# Editing a minibinder against guanylate kinase

The surface covered by the binder ran from a glycine-rich loop, past an arginine-rich stretch, to a patch of aromatic and hydrophobic side chains on guanylate kinase from an Alphaproteobacteria bacterium. All structures and binding outcomes here came from computation, and none was measured in an experiment.

Target: MSNERKRSQSDGRTGATGTHRPGLLLIISSPSGAGKSTLANRLLREEGDRLWMSVSVTTRPRRKSEIAGQDYHFVTAEEFARMARAGAFLEHAEVFGHHYGTPRAPVEEKLKAGIDVLFDIDWQGAAQIRRNLARSAYHVVSVFILPPTMAELEARLRRRAQDPEEVIARRMAGARDEITHWQEYDYVLVNDDLDRCFHDLKTVLDAERLRLDKNYRYRALAESLLAERVPARS

Starting binder, 76 residues: MEKKLLFVYDLDDDDEGEDAPRIYAFKQGDYYYLKFIEGEHEEEMKWPVSEMTDDEFLEKARSIYFTKRFYFLQNR

This is the structural model for those sequences.
């Protein structure tokens, strides 16, 4: 019988921080070229096990370099259709002839375990998530990331590609349209400096983790403290 | 038949490499094309030009791009 029990090192836990709480859904959006991918990737790395991004289900064939259950859950079209009819997806769509969907159960399991879930999505998808979850127990936090100026956004587009002028103009018009949706979000950040913007994004996440009206995070501790007897002073 | 490039979508805002994943929206012959390219992998959709205008195609392409981008970014 192999019973390898790793003795948990006391990691110097301080106080009641890290008590069990439901996770939150963090939605981030930005116009293309505002640096959101770097911010999102850094946040996922620095948060470790506390922040998770769901693994989509797809009917696209697995590539040799991909790992099932890690890159995607690869299923047949028949399996996907059965899941869709059973309500197993938070959302699903068809794109480039393949179906994709966000499986509901793993997201709910993470939230129940106190792990936050990140959605990197455009303004349309953010609006759908907010509407679908507005009357639920889920804690949804949305953040929109702005470029510092339109001139800087245009400069990035021109540096990255050798696209025709009319394509660049259309991309700038599309970015302006995306920006018009900024007021739909709970928070707006400006990415004029990557480290400062990341610090602000981290601040939003940490502040929302502390909200009492969504989490009751420290209720048990507060009640325990109130039950303690205060020693008589001599 | 000459390709007329109408739009380019970047899936990863921070990837400036020549192999950065992109979607190209173009017109060639009697078809509109939407082509996703990621390294050696390609995915394609097409529609007859008789079915829509350039603006209608680009609106459709934009919706498809947002959907593809979401599932691409959720796989990081």
């Amino acid at each position: 019988m192999s019973n390898e029990r790793k003795r948990s090192q006391s990691d110097g836990r301080t106080g009641a921080t890290g008590t069990h709480r439901p996770g939150l859904l963090l939605i981030i959006s930005s116009p293309s070229g505002a640096g959101k991918s770097t911010l999102a990737n850094r946040l996922l790395r620095e948060e470790g096990d506390r922040l998770w991004m769901s693994v989509s289900v797809t009917t696209r064939p697995r590539r040799k370099s991909e790992i099932a259950g890690q890159d995607y859950h690869f299923v047949t079209a028949e399996e996907f259709a059965r899941m869709a009819r059973a309500g197993a997806f938070l959302e699903h769509a068809e794109v480039f002839g393949h179906h994709y969907g966000t499986p509901r159960a793993p997201v709910e399991e993470k939230l129940k375990a106190g792990i936050d879930v990140l959605f990197d999505i455009d303004w349309q998808g953010a609006a759908q998530i907010r509407r679908n979850l507005a009357r639920s127990a889920y804690h949804v936090v949305s953040v929109f990331i702005l470029p510092p100026t339109m001139a800087e956004l245009e400069a990035r587009l021109r540096r990255r590609a050798q696209d025709p002028e009319e394509v660049i103009a259309r991309r700038m018009a599309g970015a302006r349209d995306e920006i018009t949706h900024w007021q739909e979000y709970d928070y707006v950040l400006v990415n004029d400096d990557l480290d400062r913007c990341f610090h602000d994004l981290k601040t939003v996440l940490d502040a929302e983790r502390l909200r009492l009206d969504k989490n009751y995070r420290y209720r048990a501790l507060a009640e325990s403290l109130l039950a303690e007897r205060v020693p008589a002073r001599s | 038949m000459e390709k007329k490039l109408l739009f380019v979508y970047d899936l990863d805002d921070d990837d400036e490499g020549e192999d950065a994943p992109r979607i190209y929206a173009f017109k060639q012959g009697d078809y509109y094309y939407l082509k996703f390219i990621e390294g050696e992998h390609e995915e394609e959709m097409k529609w007859p030009v008789s079915e829509m205008t350039d603006d209608e195609f680009l609106e459709k392409a934009r919706s498809i791009y947002f959907t593809k981008r979401f599932y691409f970014l959720q796989n990081r």

The binder's first strand lay along target Val167, Arg170 and Arg171, and its acidic loop reached Gly33, Ser37 and Arg160. Its other strands gathered around target Phe96, while its helix met Glu91, Val95, Tyr100 and Phe119. Each design was made from, and compared with, the best one so far, called the parent sequence. Edits always refer to binder positions.

## L5Y, L6N, K35R

After these edits, predicted affinity was much lower. On the first strand, Leu5 had packed against target Pro164 and Val167, whereas tyrosine leaned on Arg170. Asn6 lacked the old backbone hydrogen bond to target Arg170, suggesting a poorer fit for the strand. Position 35 stayed peripheral.

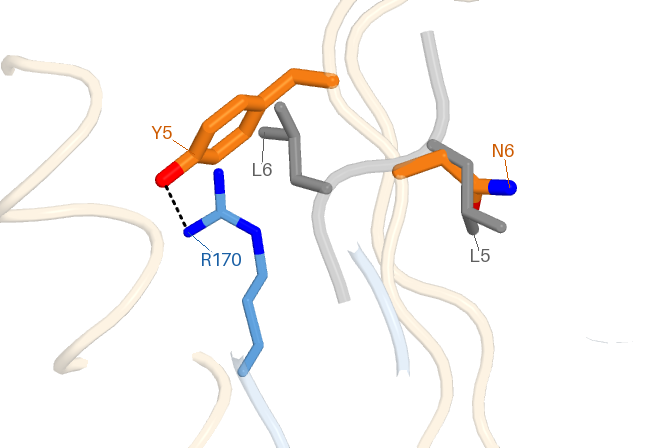
L5Y and L6N near Arg170, with the old binder laid onto the new pose, old side chains gray, new ones orange and target residues blue. In every panel, a dashed line is a polar contact in that particular model; the text counts only contacts that most of the models share.

## L5W, H41E, Q74L

Edited this way, the binder was predicted to bind far less strongly. Trp5 kept target Pro164 but lost Val167. In the helix, Leu74 still touched target Met53 and Phe119 but could not reproduce glutamine's hydrogen bond to the Asp120 backbone. These losses may have outweighed the new salt bridge from Glu41 to target Arg63.

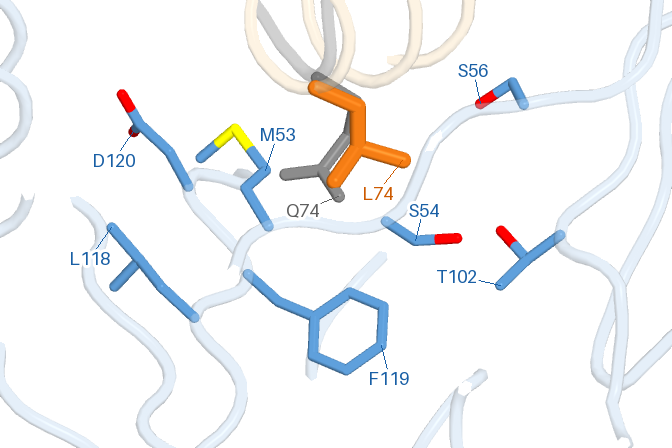
Q74L beside target Met53, Phe119 and Asp120.

## D12Q, K35I, K68L

This combination appeared strongly unfavorable to modelled binding. In the loop, Gln12 gave up aspartate's hydrogen bonds to target Ser37 and Arg160. Leu68 packed against target Val95, Phe96 and Tyr100, but lacked lysine's hydrogen bond to Tyr100. Ile35 remained marginal, so the lost polar contacts were a plausible cause.

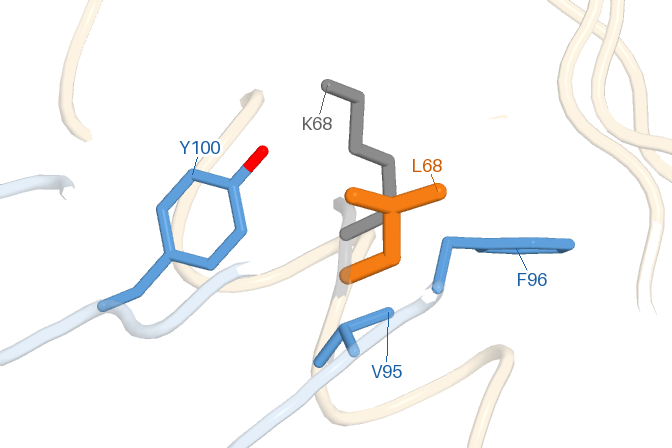
K68L with target Val95, Phe96 and Tyr100.

## R22Y, H41D, F70Y, L73R

Predicted affinity fell sharply after these edits. Tyr22, on the second strand, lost arginine's salt bridge to target Asp163, and Arg73 brought positive charge near target Lys36. Tyr70 hydrogen-bonded to target Glu91 and Thr102 but left Phe119. Asp41 gained a salt bridge to target Arg63, apparently too little compensation.

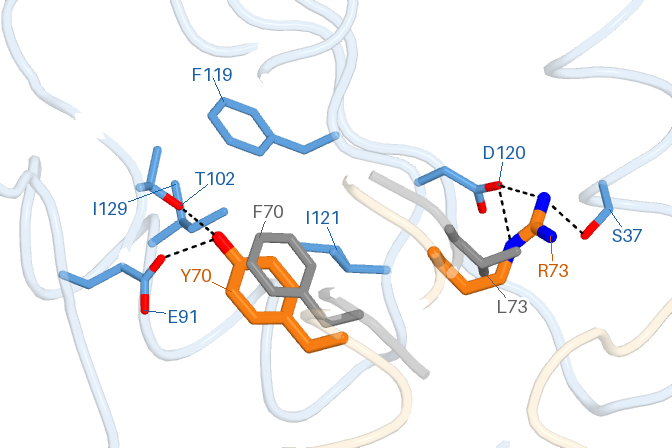
F70Y and L73R among target Glu91, Thr102, Phe119 and Asp120.

## V8L, D15E, E16G, K68F

With these edits, the binder was expected to bind less strongly. Leu8 lost valine's packing on target Val167, Gly16 lost the contact with Arg160, and Glu15 stayed peripheral. Phe68 traded a hydrogen bond to target Tyr100 for packing. Binder Asp13 also came away from target Gly33, so a loosened loop may have contributed.

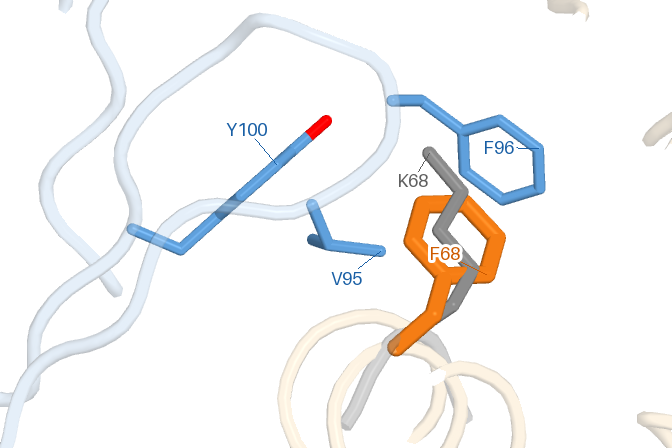
K68F against target Val95, Phe96 and Tyr100.

## F7A, R22Y, I64K, L73R

The model found this set unfavorable to binding, and the pose shifted. Ala7 lost most of phenylalanine's contact with target Arg170 and Arg171. Tyr22 exchanged the salt bridge to target Asp163 for hydrogen bonds to Arg160 and Arg171. Lys64 moved from target Phe96 to Asp122, and Arg73 from Asp120 to Met53. So much movement obscured any single cause.

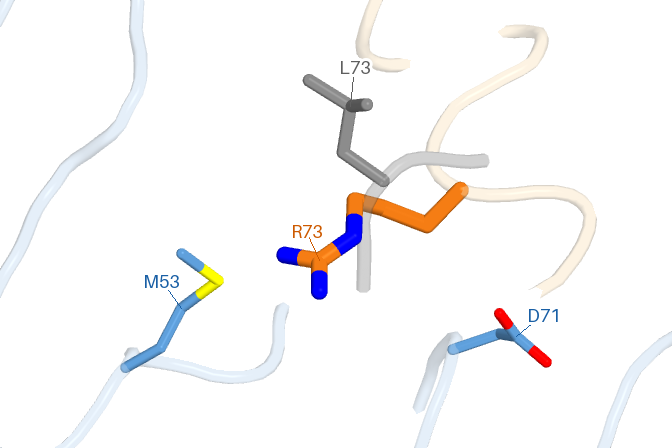
L73R near target Met53 and Asp71, with the old binder laid onto the new pose.

## E44H, L58Q, F66N, T67K

After these edits, computed affinity was lower. Asn66 hydrogen-bonded to target Asp122 but lost phenylalanine's packing on Glu178. Lys67 left target Val95 and formed a salt bridge with Glu91. Positions 44 and 58 hardly engaged the target. The new polar contacts seemingly did not repay the lost packing.

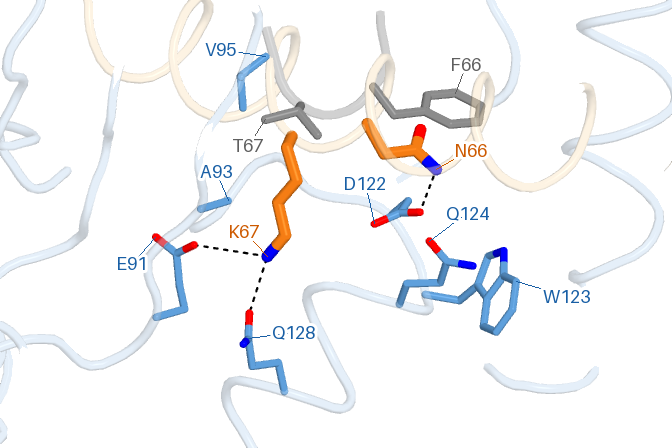
F66N and T67K with target Glu91, Val95, Asp122 and Gln128.

## F66Y, K68Y, F70Y, Q74R

Carrying these helix edits, the binder was predicted to bind much less strongly. Tyr66 reached target Trp123 and Gln124, and Tyr68 packed on Val95, Phe96 and Tyr100. Tyr70 again left target Phe119, while Arg74 lost the Asp120 backbone bond and paired with Glu91. Binder Leu5 and Phe7 lost packing too, hinting that the bulkier helix disturbed the wider fit.

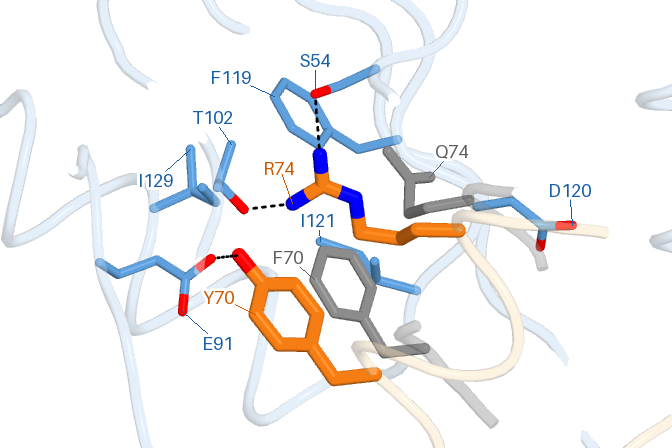
Q74R and F70Y near target Glu91, Thr102 and Phe119.

## D13E, M45A, R62N, F66K

These edits looked highly unfavorable to predicted binding, and the binder could not be placed reliably. The original residues had touched target Gly33 (Asp13), Phe96 (Met45), Asp177 (Arg62) and Asp122 (Phe66). Without a trustworthy pose, contacts could not explain the result.

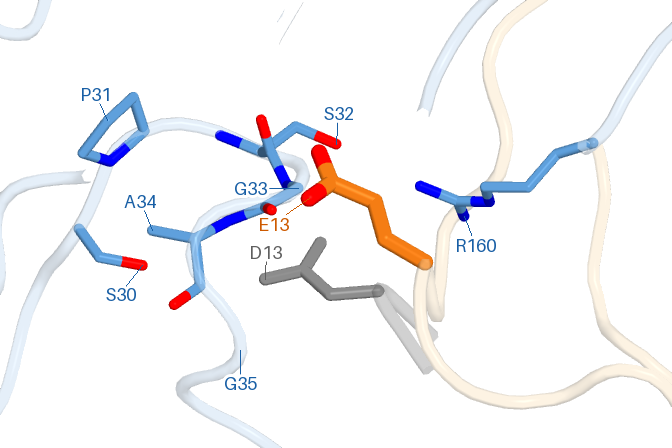
D13E near target Gly33 and Arg160, with the variant laid onto the earlier design's pose.

## F7N, D13E, K68Y

After these edits, predicted affinity was higher. Asp13 had hydrogen-bonded to the backbone of target Gly33, and the longer Glu13 also reached that of Gly35, Lys36 and Ser37. Glycine-rich loops like this commonly cradle phosphate, so a carboxylate plausibly suited it. Tyr68 packed on target Val95, Phe96 and Tyr100, while Asn7 only grazed Arg170 and Arg171. No edit was isolated, and all three passed into the new parent sequence.

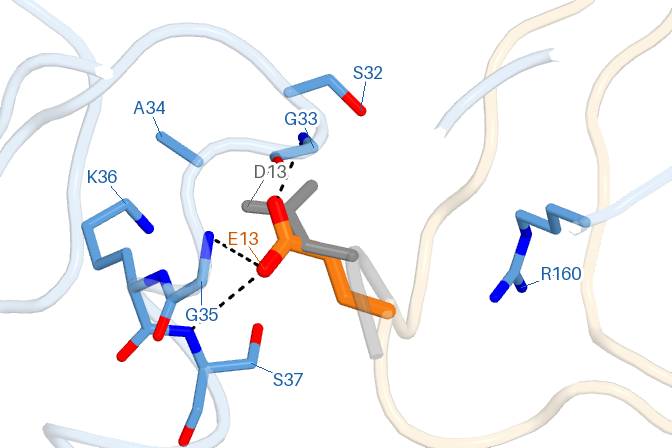
D13E at the target loop from Ser32 to Ser37, with Arg160.

## E13D, L34R, F36R, Y68K

So edited, the binder was expected to bind far less strongly, and no reliable pose emerged. Two edits restored starting residues. The others replaced Leu34 and Phe36, which had packed on target Phe96 from the third strand. Charging that hydrophobic cluster was a possible, unconfirmed cause.

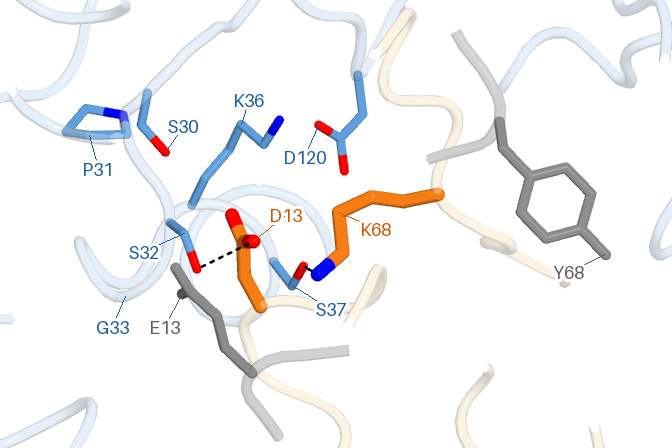
E13D and Y68K with target Gly33, Lys36, Ser37 and Asp120.

## E13N, E43Q, Y68W

This trio appeared very unfavorable to computed binding. Neutral Asn13 lost the hydrogen bonds to the target's glycine-rich loop. Trp68 kept target Val95 but lost Phe96 and Tyr100, perhaps because it was too large. Gln43 touched target Phe96 as glutamate had.

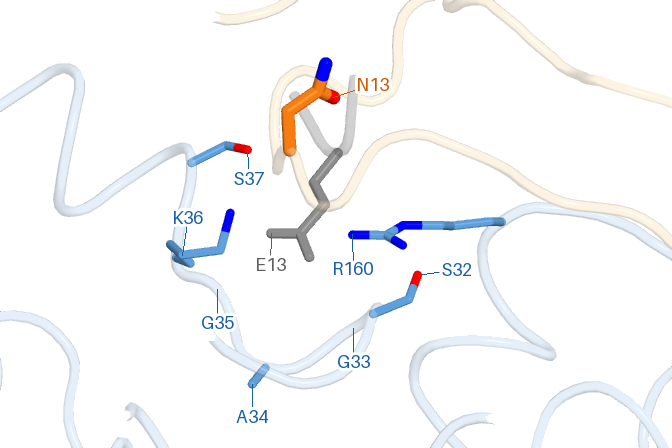
E13N beside target Gly33, Ser37 and Arg160.

## R22N, E43A, N75T

Predicted affinity was much lower after these edits. Asn22 lost the salt bridge to target Asp163, and binder Glu13 lost its bonds to target Gly35 and Lys36. Ala43 still touched target Phe96, and Thr75 still met target Asp71 and Tyr72. Arg22 may therefore have helped seat the acidic loop.

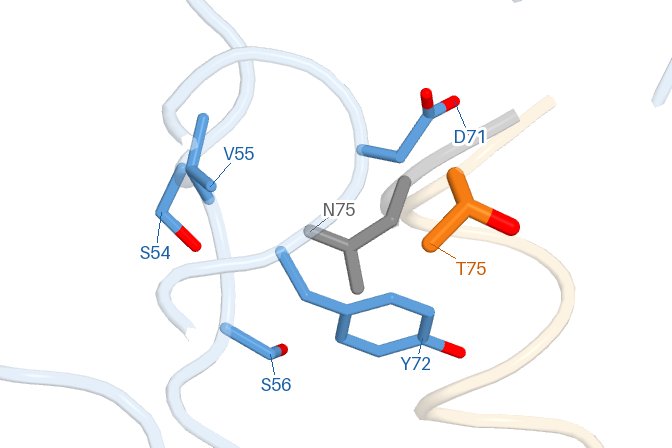
N75T beside target Asp71 and Tyr72.

## E16F, F66Y, T67V

With these edits, the binder was predicted to bind about as strongly. Phe16 packed on target Arg159 and Arg160, where glutamate had made little contact. Tyr66 kept its packing and added a hydrogen bond to target Glu178, and Val67 met Val95 as threonine had. The extra contacts brought no clear gain, and the parent sequence stayed.

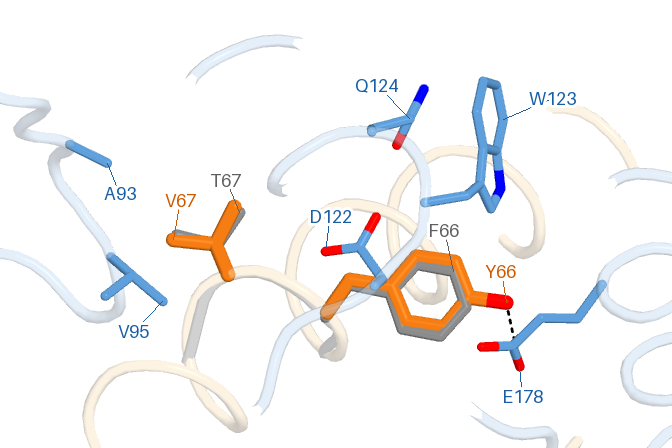
F66Y and T67V with target Val95, Asp122 and Glu178.

## E13D, H41D, F66R, T67I

Together these edits seemed inconsequential for modelled binding and were not kept. Asp13 reached less of the target loop and Arg66 lost target Glu178, while Asp41 formed a salt bridge with Arg63 and Ile67 added packing on Ala93. Gains may have offset losses, or glutamate's extra reach may have mattered little.

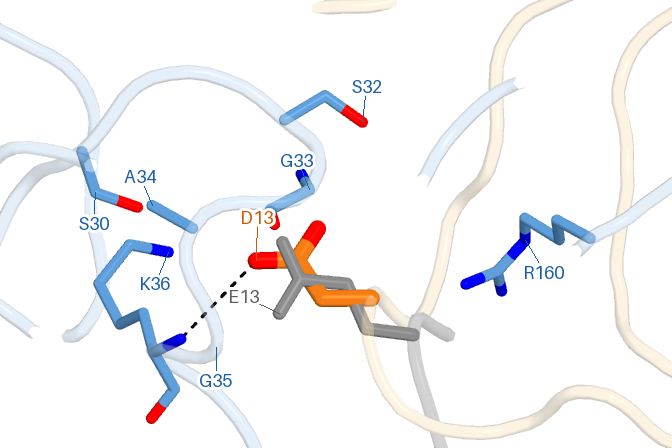
E13D near target Ser32, Gly33 and Arg160.

## E43F, Y65R, F70Y, R76F

After these edits, predicted affinity was far lower, and the pose was uncertain. Glu43 had touched target Phe96, and Phe70 had packed on Glu91, Phe119 and Ile121, while Tyr65 and Arg76 had made little or no contact. Contacts could not explain the outcome, though F70Y had accompanied large losses before.

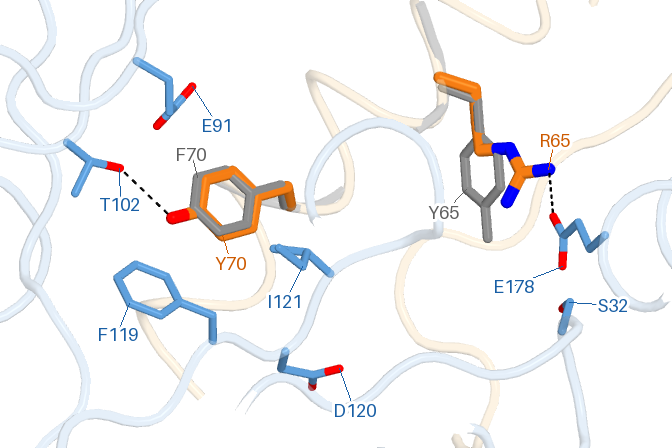
F70Y and Y65R with target Ser32, Glu91 and Phe119.

## H41D, M45A, L58Y, R62Q

Edited this way, the binder was expected to bind more strongly. Asp41 added a salt bridge to histidine's packing on target Arg63, and Tyr58 added a hydrogen bond to leucine's packing on Arg170. Ala45 still touched target Phe96, while Gln62 gave up the salt bridge to Asp177. Better pairing with the two arginines plausibly helped, although Asp41 had not guaranteed a gain earlier. This design became the parent sequence.

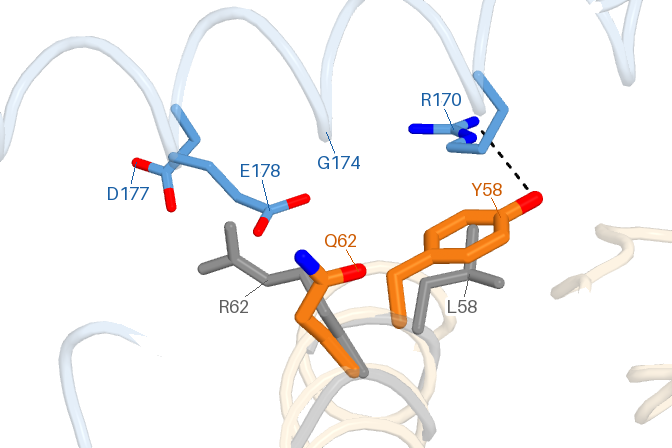
R62Q and L58Y near target Arg170, Asp177 and Glu178.

## N7Y, F36D, E43L, Y71N

These edits appeared strongly unfavorable to predicted binding. Asp36 lost target Phe96, and Leu43 lost a salt bridge to Arg63. Asn71 found target Ser56 but surrendered tyrosine's hydrogen bonds to Glu91 and the Ala93 and Tyr100 backbone. Tyr7 packed on target Arg170 and Arg171, possibly displacing binder Tyr58, which lost Arg170.

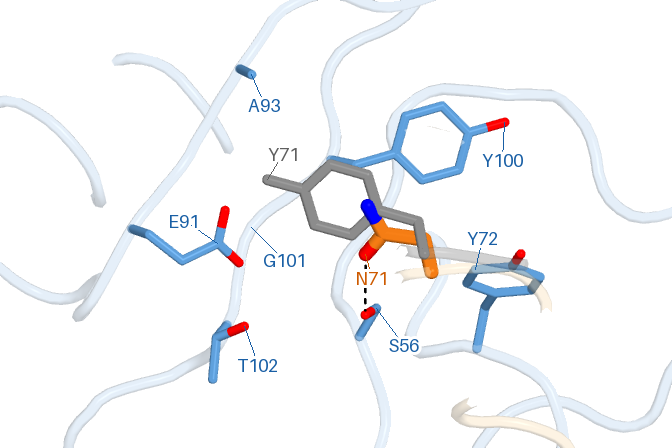
Y71N among target Ser56, Glu91, Ala93 and Tyr100.

## The resulting binder

The best design carried F7N, D13E, H41D, M45A, L58Y, R62Q and K68Y. It was predicted to bind far better than the starting binder, with a confidently modelled interface.

Final sequence: MEKKLLNVYDLDEDDEGEDAPRIYAFKQGDYYYLKFIEGEDEEEAKWPVSEMTDDEFYEKAQSIYFTYRFYFLQNR

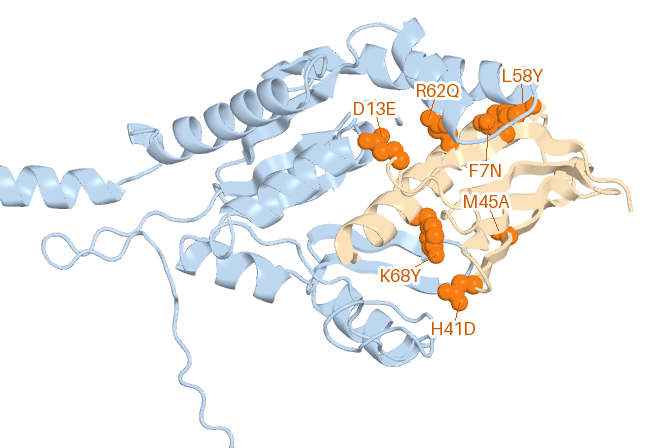
The final complex, with the target pale blue, the binder pale orange and side chains that differ from the start as orange spheres.

## What the target wanted

Because edits always came in groups, these preferences were inferences. The predictions favored an acidic binder loop, with Asp10 pairing with target Arg160 and Arg171 and a carboxylate at 13 facing the glycine-rich loop. They also favored binder Arg22 opposite target Asp163, acids at 41 and 43 near Arg63, and Tyr58 beside Arg170.

The favored packing came from binder Leu5 and Val8 on target Val167, Phe36 and Tyr68 on Phe96, and Phe70 on Phe119 and Ile121. Binder Tyr71 supplied both a ring and hydrogen bonds around target Glu91 and Tyr100. Positions 16, 66 and 67 tolerated some change.

The predictions argued against large aromatics at binder position 5, a neutral residue at 13, charges at 34 or 36, tryptophan at 68, tyrosine at 70 and arginine at 73. Every design that replaced binder Arg22, Glu43, Tyr71 or Gln74 was also predicted to bind less well.